The binder covers a patch of acireductone dioxygenase from Planoprotostelium fungivorum where a short helix and the loop after it lie beside strands and an acidic turn, giving a surface that mixes charged and nonpolar side chains. The binder is a helical minibinder of 67 residues. Every structure and binding verdict here comes from prediction, and none has been measured.

Target sequence: MKAQFMKSGENVSKEQLEKLGVDSWILDADRWEEEGKLDQICKQRGYNYKDEVDSRKMPDLRSKLDNFLVEHIHDDEEIRFILEGGGYFDVRDAKSNSDDWIRITVEKGDMIVLPPGIYHRFLPDDNMFFHVMRLFQGEPVWTPHNRSELTDQRKARLEYVKKYVEAN

Starting binder: MSEVQRIVEKLEQTKQILEGYIFIAKTAIKRSGASEEKKQELLNIVDEKHKVFKETLERLLEAVKKQ

The predicted pose of the binder on its target:
């Protein structure tokens, strides 16, 4: 997994991402059950729900992509484990007032957790090929909240700002 | 939500969707079997058209907000 500021191309370290609330691991996408590392992470974090999304099996892929491309937050963690293919998670630098993105390139074996309230988007590459495991704590809620003045006032967004913008 | 606010929101979303598809197109060009010179020519065209469309959307947003 690699991360860079989009405008400058400067590398962003795992430690810098962790200061924004973004956590990551490298797992065995072919043998994750036998590896057991995913199960350990899920037990530690309370992830007890999983399903899979495969772009090759989505009849409404184009419509879903439009939704992924729009900057948004979730009220809950976004937890994704890349089984095949990949793409880009763009996240905002919490301390910057610029319109720049940190582009996180994900590929097979990458597991990423985006915290509640972080503004982000997802972009595929030109293959439009991603096969991901989605994880959740409890009953899943996948609803995105697009960037707006109203979304800026959501509890999850305000708590994110307090924890990751103001705490530094 | 007012009709103006709804139009502004849709135009902002359209802008973001455009940016995403521009990136996808540029990725396809970069991965193609064309010469590096041809790739750069095509990327320049994409960047120029992207800039013009972005400016058009910004002007439209300003016009809508003045209503």
């Amino acid at each position: 997994m690699k991360a860079q500021f989009m405008k400058s191309g400067e590398n962003v370290s795992k430690e810098q991402l962790e200061k924004l609330g973004v956590d990551s691991w490298i797992l065995d996408a072919d043998r994750w059950e036998e590896e057991g590392k995913l199960d350990q992470i899920c037990k530690q974090r309370g992830y007890n729900y999983k399903d899979e999304v495969d772009s090759r099996k989505m009849p409404d892929l184009r419509s879903k992509l439009d939704n992924f491309l729009v900057e948004h937050i979730h009220d809950d963690e976004e937890i994704r484990f890349i089984l095949e293919g990949g793409g880009y998670f763009d996240v905002r630098d919490a301390k910057s007032n610029s319109d720049d993105w940190i582009r996180i390139t994900v590929e097979k074996g990458d597991m990423i957790v985006l915290p509640p309230g972080i503004y982000h988007r997802f972009l595929p590459d030109d293959n439009m090929f991603f096969h991901v495991m989605r994880l959740f704590q409890g009953e899943p809620v996948w609803t995105p909240h697009n960037r707006s003045e109203l979304t800026d006032q959501r509890k999850a967004r305000l708590e994110y700002v307090k924890k990751y913008v103001e705490a530094n | 939500m007012s009709e103006v606010q709804r139009i502004v929101e849709k135009l902002e979303q359209t802008k973001q969707i455009l940016e995403g598809y521009i990136f996808i197109a540029k990725t396809a060009i970069k991965r193609s079997g064309a010469s590096e010179e041809k790739k750069q020519e095509l990327l320049n065209i994409v960047d120029e058209k992207h800039k013009v469309f972005k400016e058009t959307l910004e002007r439209l947003l300003e016009a809508v907000k003045k209503q």

The binder starts with its first helix across this patch. Its Q13, Q16, I17 and Y21 meet the target between D66 and E71, its E19 and F23 meet the strands, and its I24, T27, A28 and R31 lie along the target's P124 to M128 turn. Each design is made from the running best and compared with it. Changes always refer to the binder.

## Design 1: E19P and F23Y

With E19P and F23Y, both in the first helix, the design ranks far worse than the start. Binder E19 forms a salt bridge with target R121, and F23 rests against target Y88, R103 and L123. The variant cannot be placed on the target with confidence, so its new contacts are unknown. Proline removes the charge and interrupts the helix's backbone hydrogen bonding, while tyrosine adds a hydroxyl that may lack room or a partner. Either could be responsible.

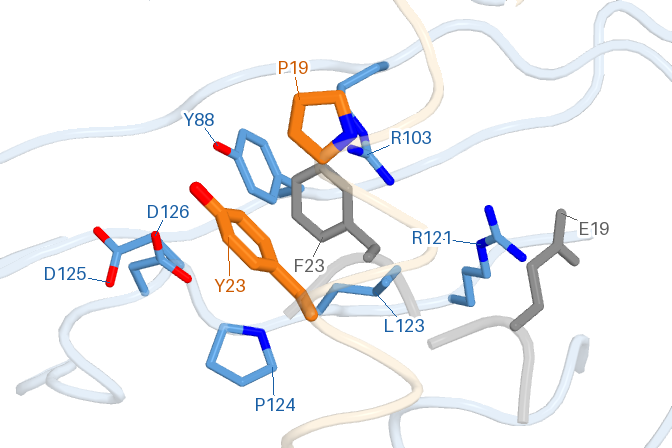
F23Y and E19P near target Y88, R103, R121 and L123, with old side chains in gray, new ones in orange and target residues in blue. The close-ups each come from a single predicted structure, whose polar contacts are dashed; the text counts only contacts that most of the models share.

## Design 2: Y21S and T27V

The combination of Y21S and T27V is disfavored by the calculation, and no reliable complex emerges. In the starting design, binder Y21 hydrogen-bonds to target D66 and lies against L69, while T27 touches target D126. Serine keeps a hydroxyl but is probably too short to do the tyrosine's work. Valine keeps threonine's shape but offers nothing polar to the aspartate. The starting design remains the running best.

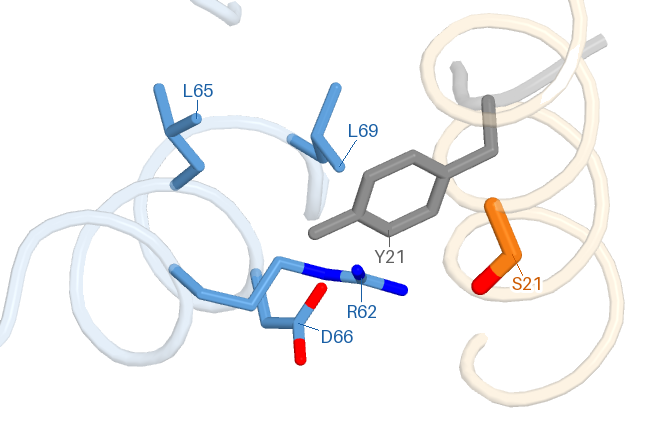
Y21S beside target R62, L65, D66 and L69.

## Design 3: I17G and I24F

Making I17G and I24F gives a design predicted to bind much worse. Binder I17 sits against target D66 and V70, and I24 nestles among target P124, D126 and M128. The variant has no dependable binding position. Glycine gives up the side chain and tends to loosen a helix, and a phenylalanine ring may be too bulky for the turn, so the cost could come from either site.

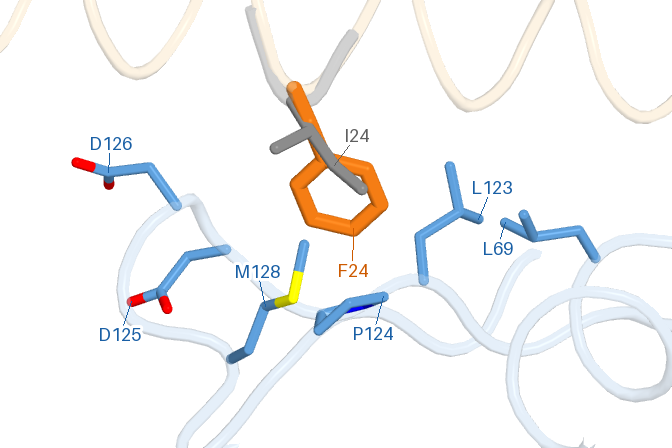
I24F near target P124, D126 and M128, with the variant laid onto the earlier design's pose.

## Design 4: T27R and Q40M

The design carrying T27R and Q40M ranks better and becomes the running best. Where threonine only touches target D126, binder R27 keeps that contact, forms a salt bridge with D125 and hydrogen-bonds to Y88. A long, positive side chain is a natural match for this acidic turn. Position 40, in the second helix, has no lasting contact with the target as either residue. The arginine is the likelier source of the gain, though it is not tested alone.

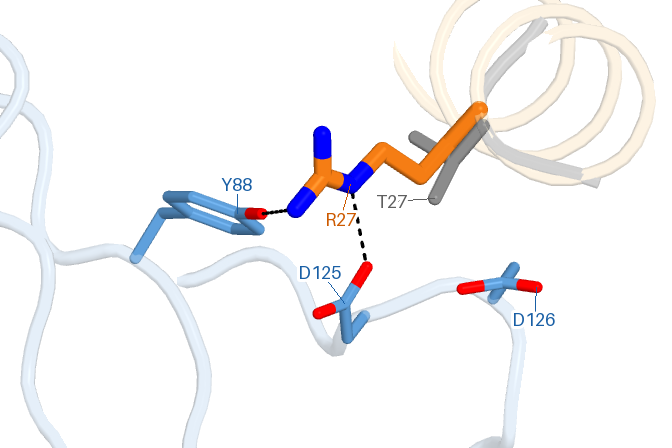
T27R with target Y88, D125 and D126.

## Design 5: Y21D and A28R

By the model, Y21D with A28R makes the binder far less likely to bind, and its placement becomes uncertain. In the running best, Y21 lies against target R62 and L69 and hydrogen-bonds to D66, while A28 only grazes target D126. Aspartate removes the ring and brings a negative charge toward D66, which may repel it. Arginine at 28 might complement the acidic turn or crowd it, and this pairing cannot tell which.

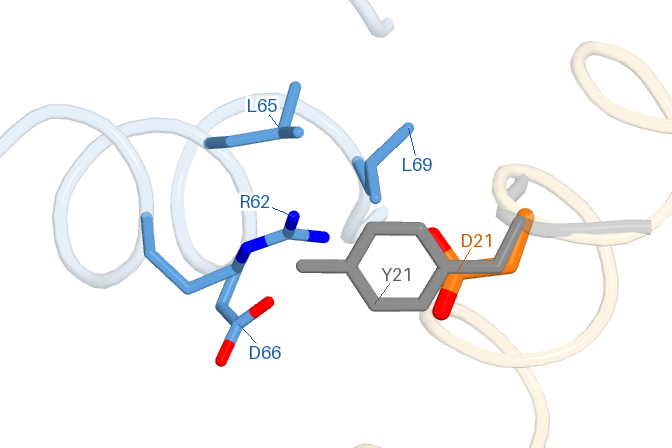
Y21D near target R62, D66 and L69, with the variant superimposed on the earlier design's pose.

## Design 6: S2T and K15R

S2T and K15R leave the ranking essentially unchanged, and neither is carried forward. Position 2 is at the binder's N-terminal end and position 15 is in its first helix. Neither engages the target consistently before or after, and both swaps preserve the side chain's general chemistry.

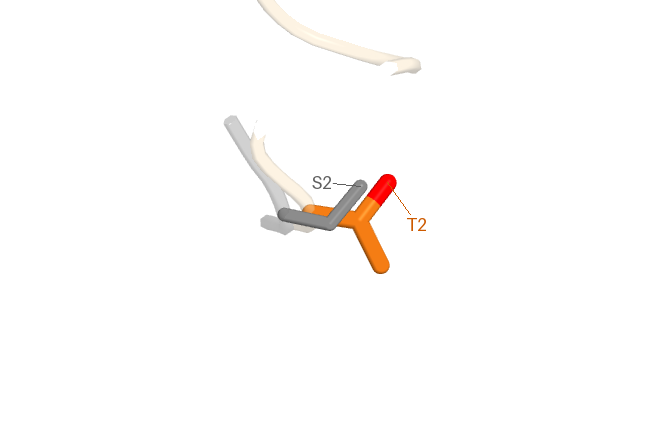
S2T, with the old binder laid onto the new pose and no target residue close enough to draw.

## Design 7: L61K

On its own, L61K is favored by the calculation, and it joins the running best. The position is late in the binder's second helix, and neither leucine nor lysine holds a contact with the target. The gain belongs to this change, but the contacts do not explain it. An indirect effect on the binder's fold or charge is possible.

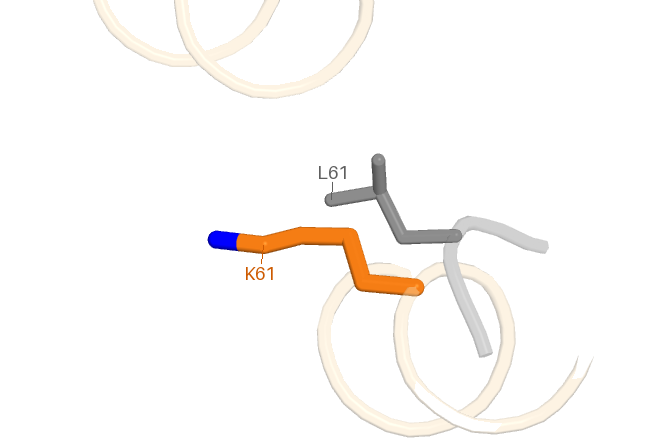
L61K, with no target residue near enough to be shown.

## Design 8: Q16F and R27Y

Q16F together with R27Y ranks much worse than the running best. Binder Q16 touches target V70 and hydrogen-bonds to the backbone of E71, while R27 engages target Y88, D125 and D126. No trustworthy complex is found for the variant. Phenylalanine's side chain cannot make the glutamine's hydrogen bond, and tyrosine cannot make the arginine's salt bridge, so both changes plausibly cost a polar anchor.

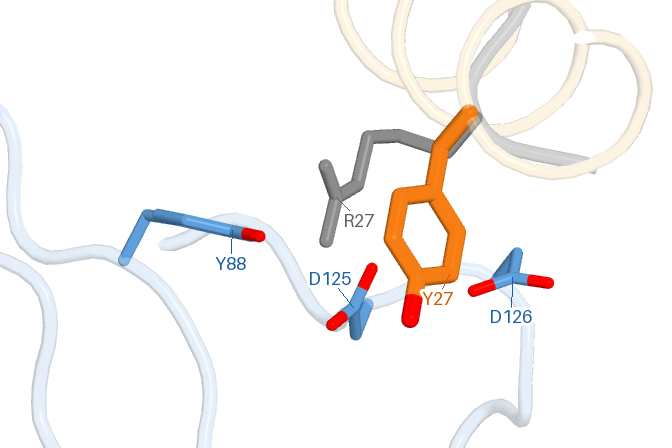
R27Y near target Y88, D125 and D126, with the variant placed on the earlier design's pose.

## Design 9: E9T and Q16F

Pairing E9T with Q16F is strongly disfavored, and the model cannot settle on a binding position. Binder E9, early in the first helix, rests against target S148, which the shorter threonine may not reach. Q16F again removes the side chain that bonds to the backbone of target E71. Both designs containing it fare badly, which casts suspicion on it, although each has a second change.

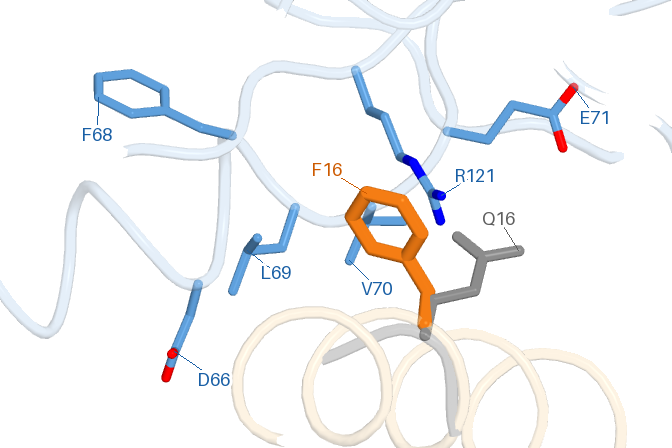
Q16F near target L69, V70, E71 and R121, with the variant laid onto the earlier design's pose.

## Design 10: Q13F and A28S

With Q13F and A28S, predicted binding is far worse. In the running best, Q13 lies against target V70 and A28 just brushes target D126. The variant's contacts cannot be read with confidence. A rigid ring may fit beside V70 less easily than flexible glutamine, and serine supports a helix less well than alanine, but the old contacts give no clear reason for so large a drop.

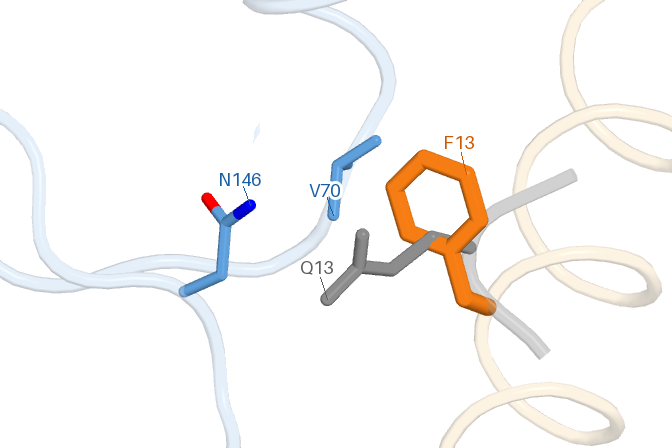
Q13F beside target V70 and N146.

## Design 11: Q16R and I24V

The calculation heavily disfavors Q16R combined with I24V, and yields no convincing complex. Arginine can donate hydrogen bonds, but its length and charge may not suit the place where binder Q16 meets target V70 and the E71 backbone. Valine is smaller than I24 and may leave a gap against target P124, D126 and M128. The effects cannot be separated.

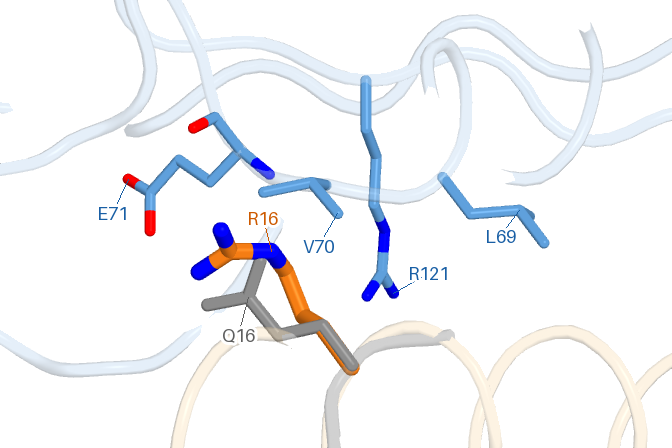
Q16R near target V70, E71 and R121, with the variant overlaid on the earlier design's pose.

## Design 12: E37K and L43V

E37K and L43V make the binder more likely to bind, by the model, and both enter the running best. These second-helix positions have no persistent target contact before or after. Elsewhere, binder Y21 gains a contact with target M128, and R31 comes to rest against target D126. This suggests a small adjustment in how the binder sits, though neither change can be credited individually.

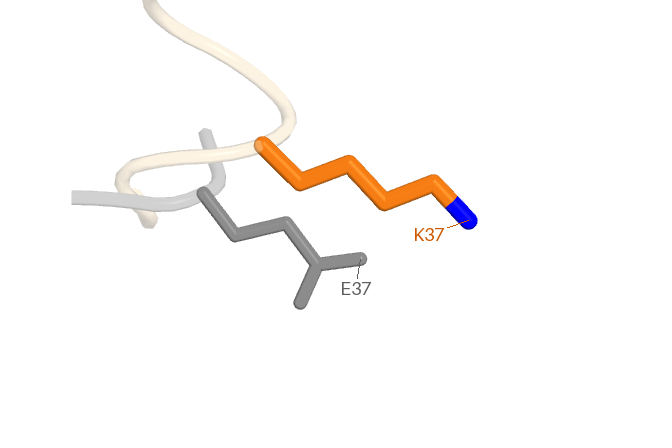
E37K, with no target residue within drawing range.

## Design 13: Y21L and F23Y

A design with Y21L and F23Y ranks far below the running best and has no reliable placement. Binder Y21 now hydrogen-bonds to target D66 and lies against L69 and M128. Leucine stays hydrophobic but loses both ring and hydroxyl. F23Y again adds a polar group where the binder meets target Y88, R103 and L123. Every replacement of these aromatics so far comes in a design that ranks worse, always alongside another change.

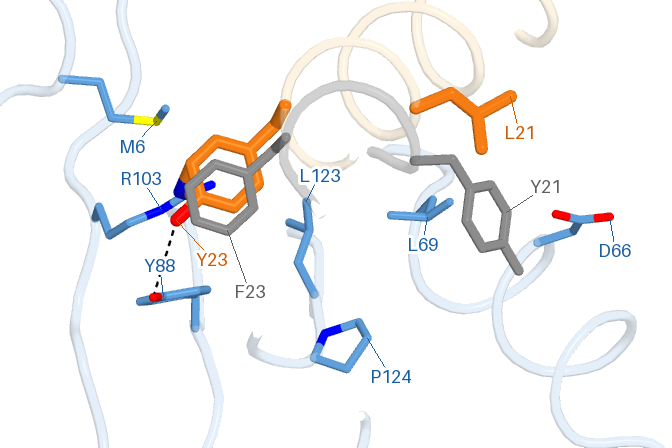
F23Y and Y21L with target D66, L69, Y88, R103 and L123.

## Design 14: I24L and R27H

I24L with R27H is predicted to bind worse. Binder L24 still meets target P124 and D126, but touches D125 in place of M128. H27 stays against target D126 and hydrogen-bonds to it, without arginine's links to Y88 and D125. Binder F23 also loses target L123, and R31 loses its salt bridge to D125 and its packing against D126. Histidine is shorter than arginine and mostly neutral, so weaker pairing with the acidic turn is a reasonable explanation, though leucine's different shape may contribute.

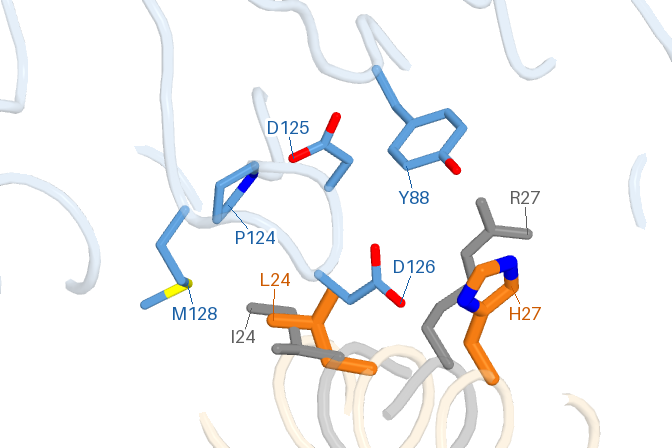
I24L and R27H among target Y88, P124, D125, D126 and M128.

## Design 15: E36A and K39V

Introducing E36A and K39V gives a design that ranks better and takes over as the running best. Both remove charges near the start of the second helix, and neither position holds a target contact in either form. Elsewhere, binder E9 gains contact with target S148 and a hydrogen bond to the E149 backbone, and A28 settles against target D126. Meanwhile binder Q16, I24 and R31 lose their packing on target V70, M128 and D126, respectively. With gains and losses mixed, the contacts do not clearly account for the improvement.

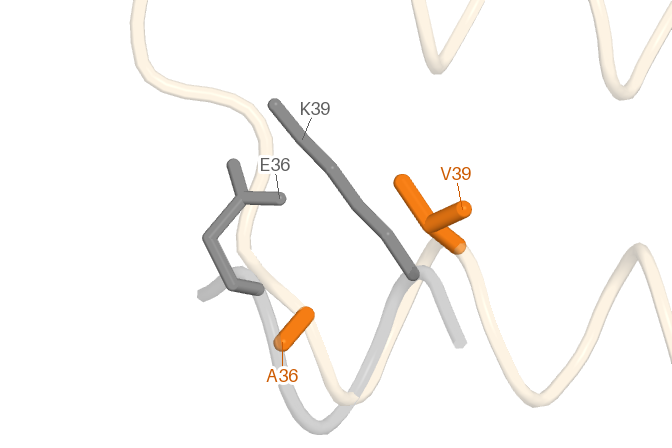
E36A and K39V, with the old binder laid onto the new pose and no target residue close enough to appear.

## Design 16: A28L

A28L ranks about the same as the running best and is not kept. Alanine sits against target D126, whereas the larger leucine only skims it, and a greasy side chain has little to offer an aspartate. Binder Q13 gains contact with target N146, Y21 gains a hydrogen bond to the R62 backbone, and I24 regains M128, while I17 loses target L69. The position appears to tolerate leucine without benefiting from it.

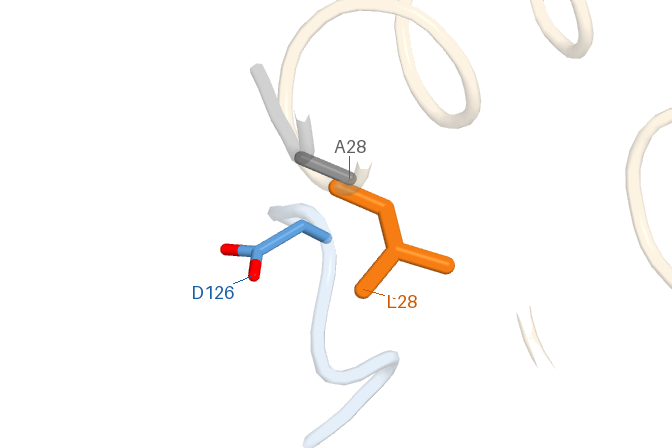
A28L next to target D126.

## The resulting binder

The overall best is design 15, which carries T27R, E36A, E37K, K39V, Q40M, L43V and L61K. It ranks far better than the start, and its interface is predicted with confidence.

Final binder: MSEVQRIVEKLEQTKQILEGYIFIAKRAIKRSGASAKKVMELVNIVDEKHKVFKETLERLKEAVKKQ

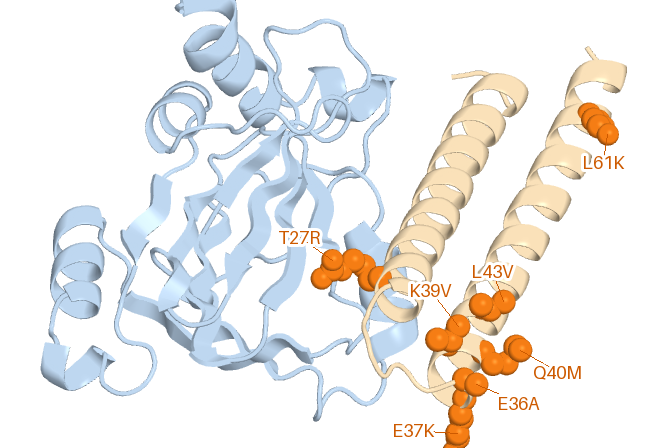
The whole final complex, with the target in pale blue, the binder in pale orange and the side chains that differ from the start as orange spheres.

## What the predictions favor on this target

The binder's first helix carries most of the interface. Against the target's helix and following loop, the predictions favor hydrophobic I17 on D66, L69 and V70, and Y21 with its ring on L69 and M128 and its hydroxyl available to D66. Binder Q13 rests on target V70, while polar Q16 and E9 bond to the backbone at target E71 and E149. Binder F23 supplies a plain aromatic ring for target Y88, R103 and L123.

At the acidic turn, the favored arrangement is I24 against target P124 and D126, with long, positive side chains alongside: binder R27 pairs with D125 and reaches Y88, and R31 pairs with D126. Alanine is enough at binder position 28. In the second helix, I45 and E48 meet target R62, and K49 pairs with target D66 despite lying near the like-charged R62, though no design tests these positions.

The calculations argue against proline or glycine within the contact helix, replacing Y21 or F23, reshaping I24, putting a ring at 13 or 16 or arginine at 16, and giving up the charge at 27. These cautions all rest on paired changes, so each is provisional. Second-helix positions away from the target are also worth varying, since several gains in predicted binding arise there without a direct contact to explain them.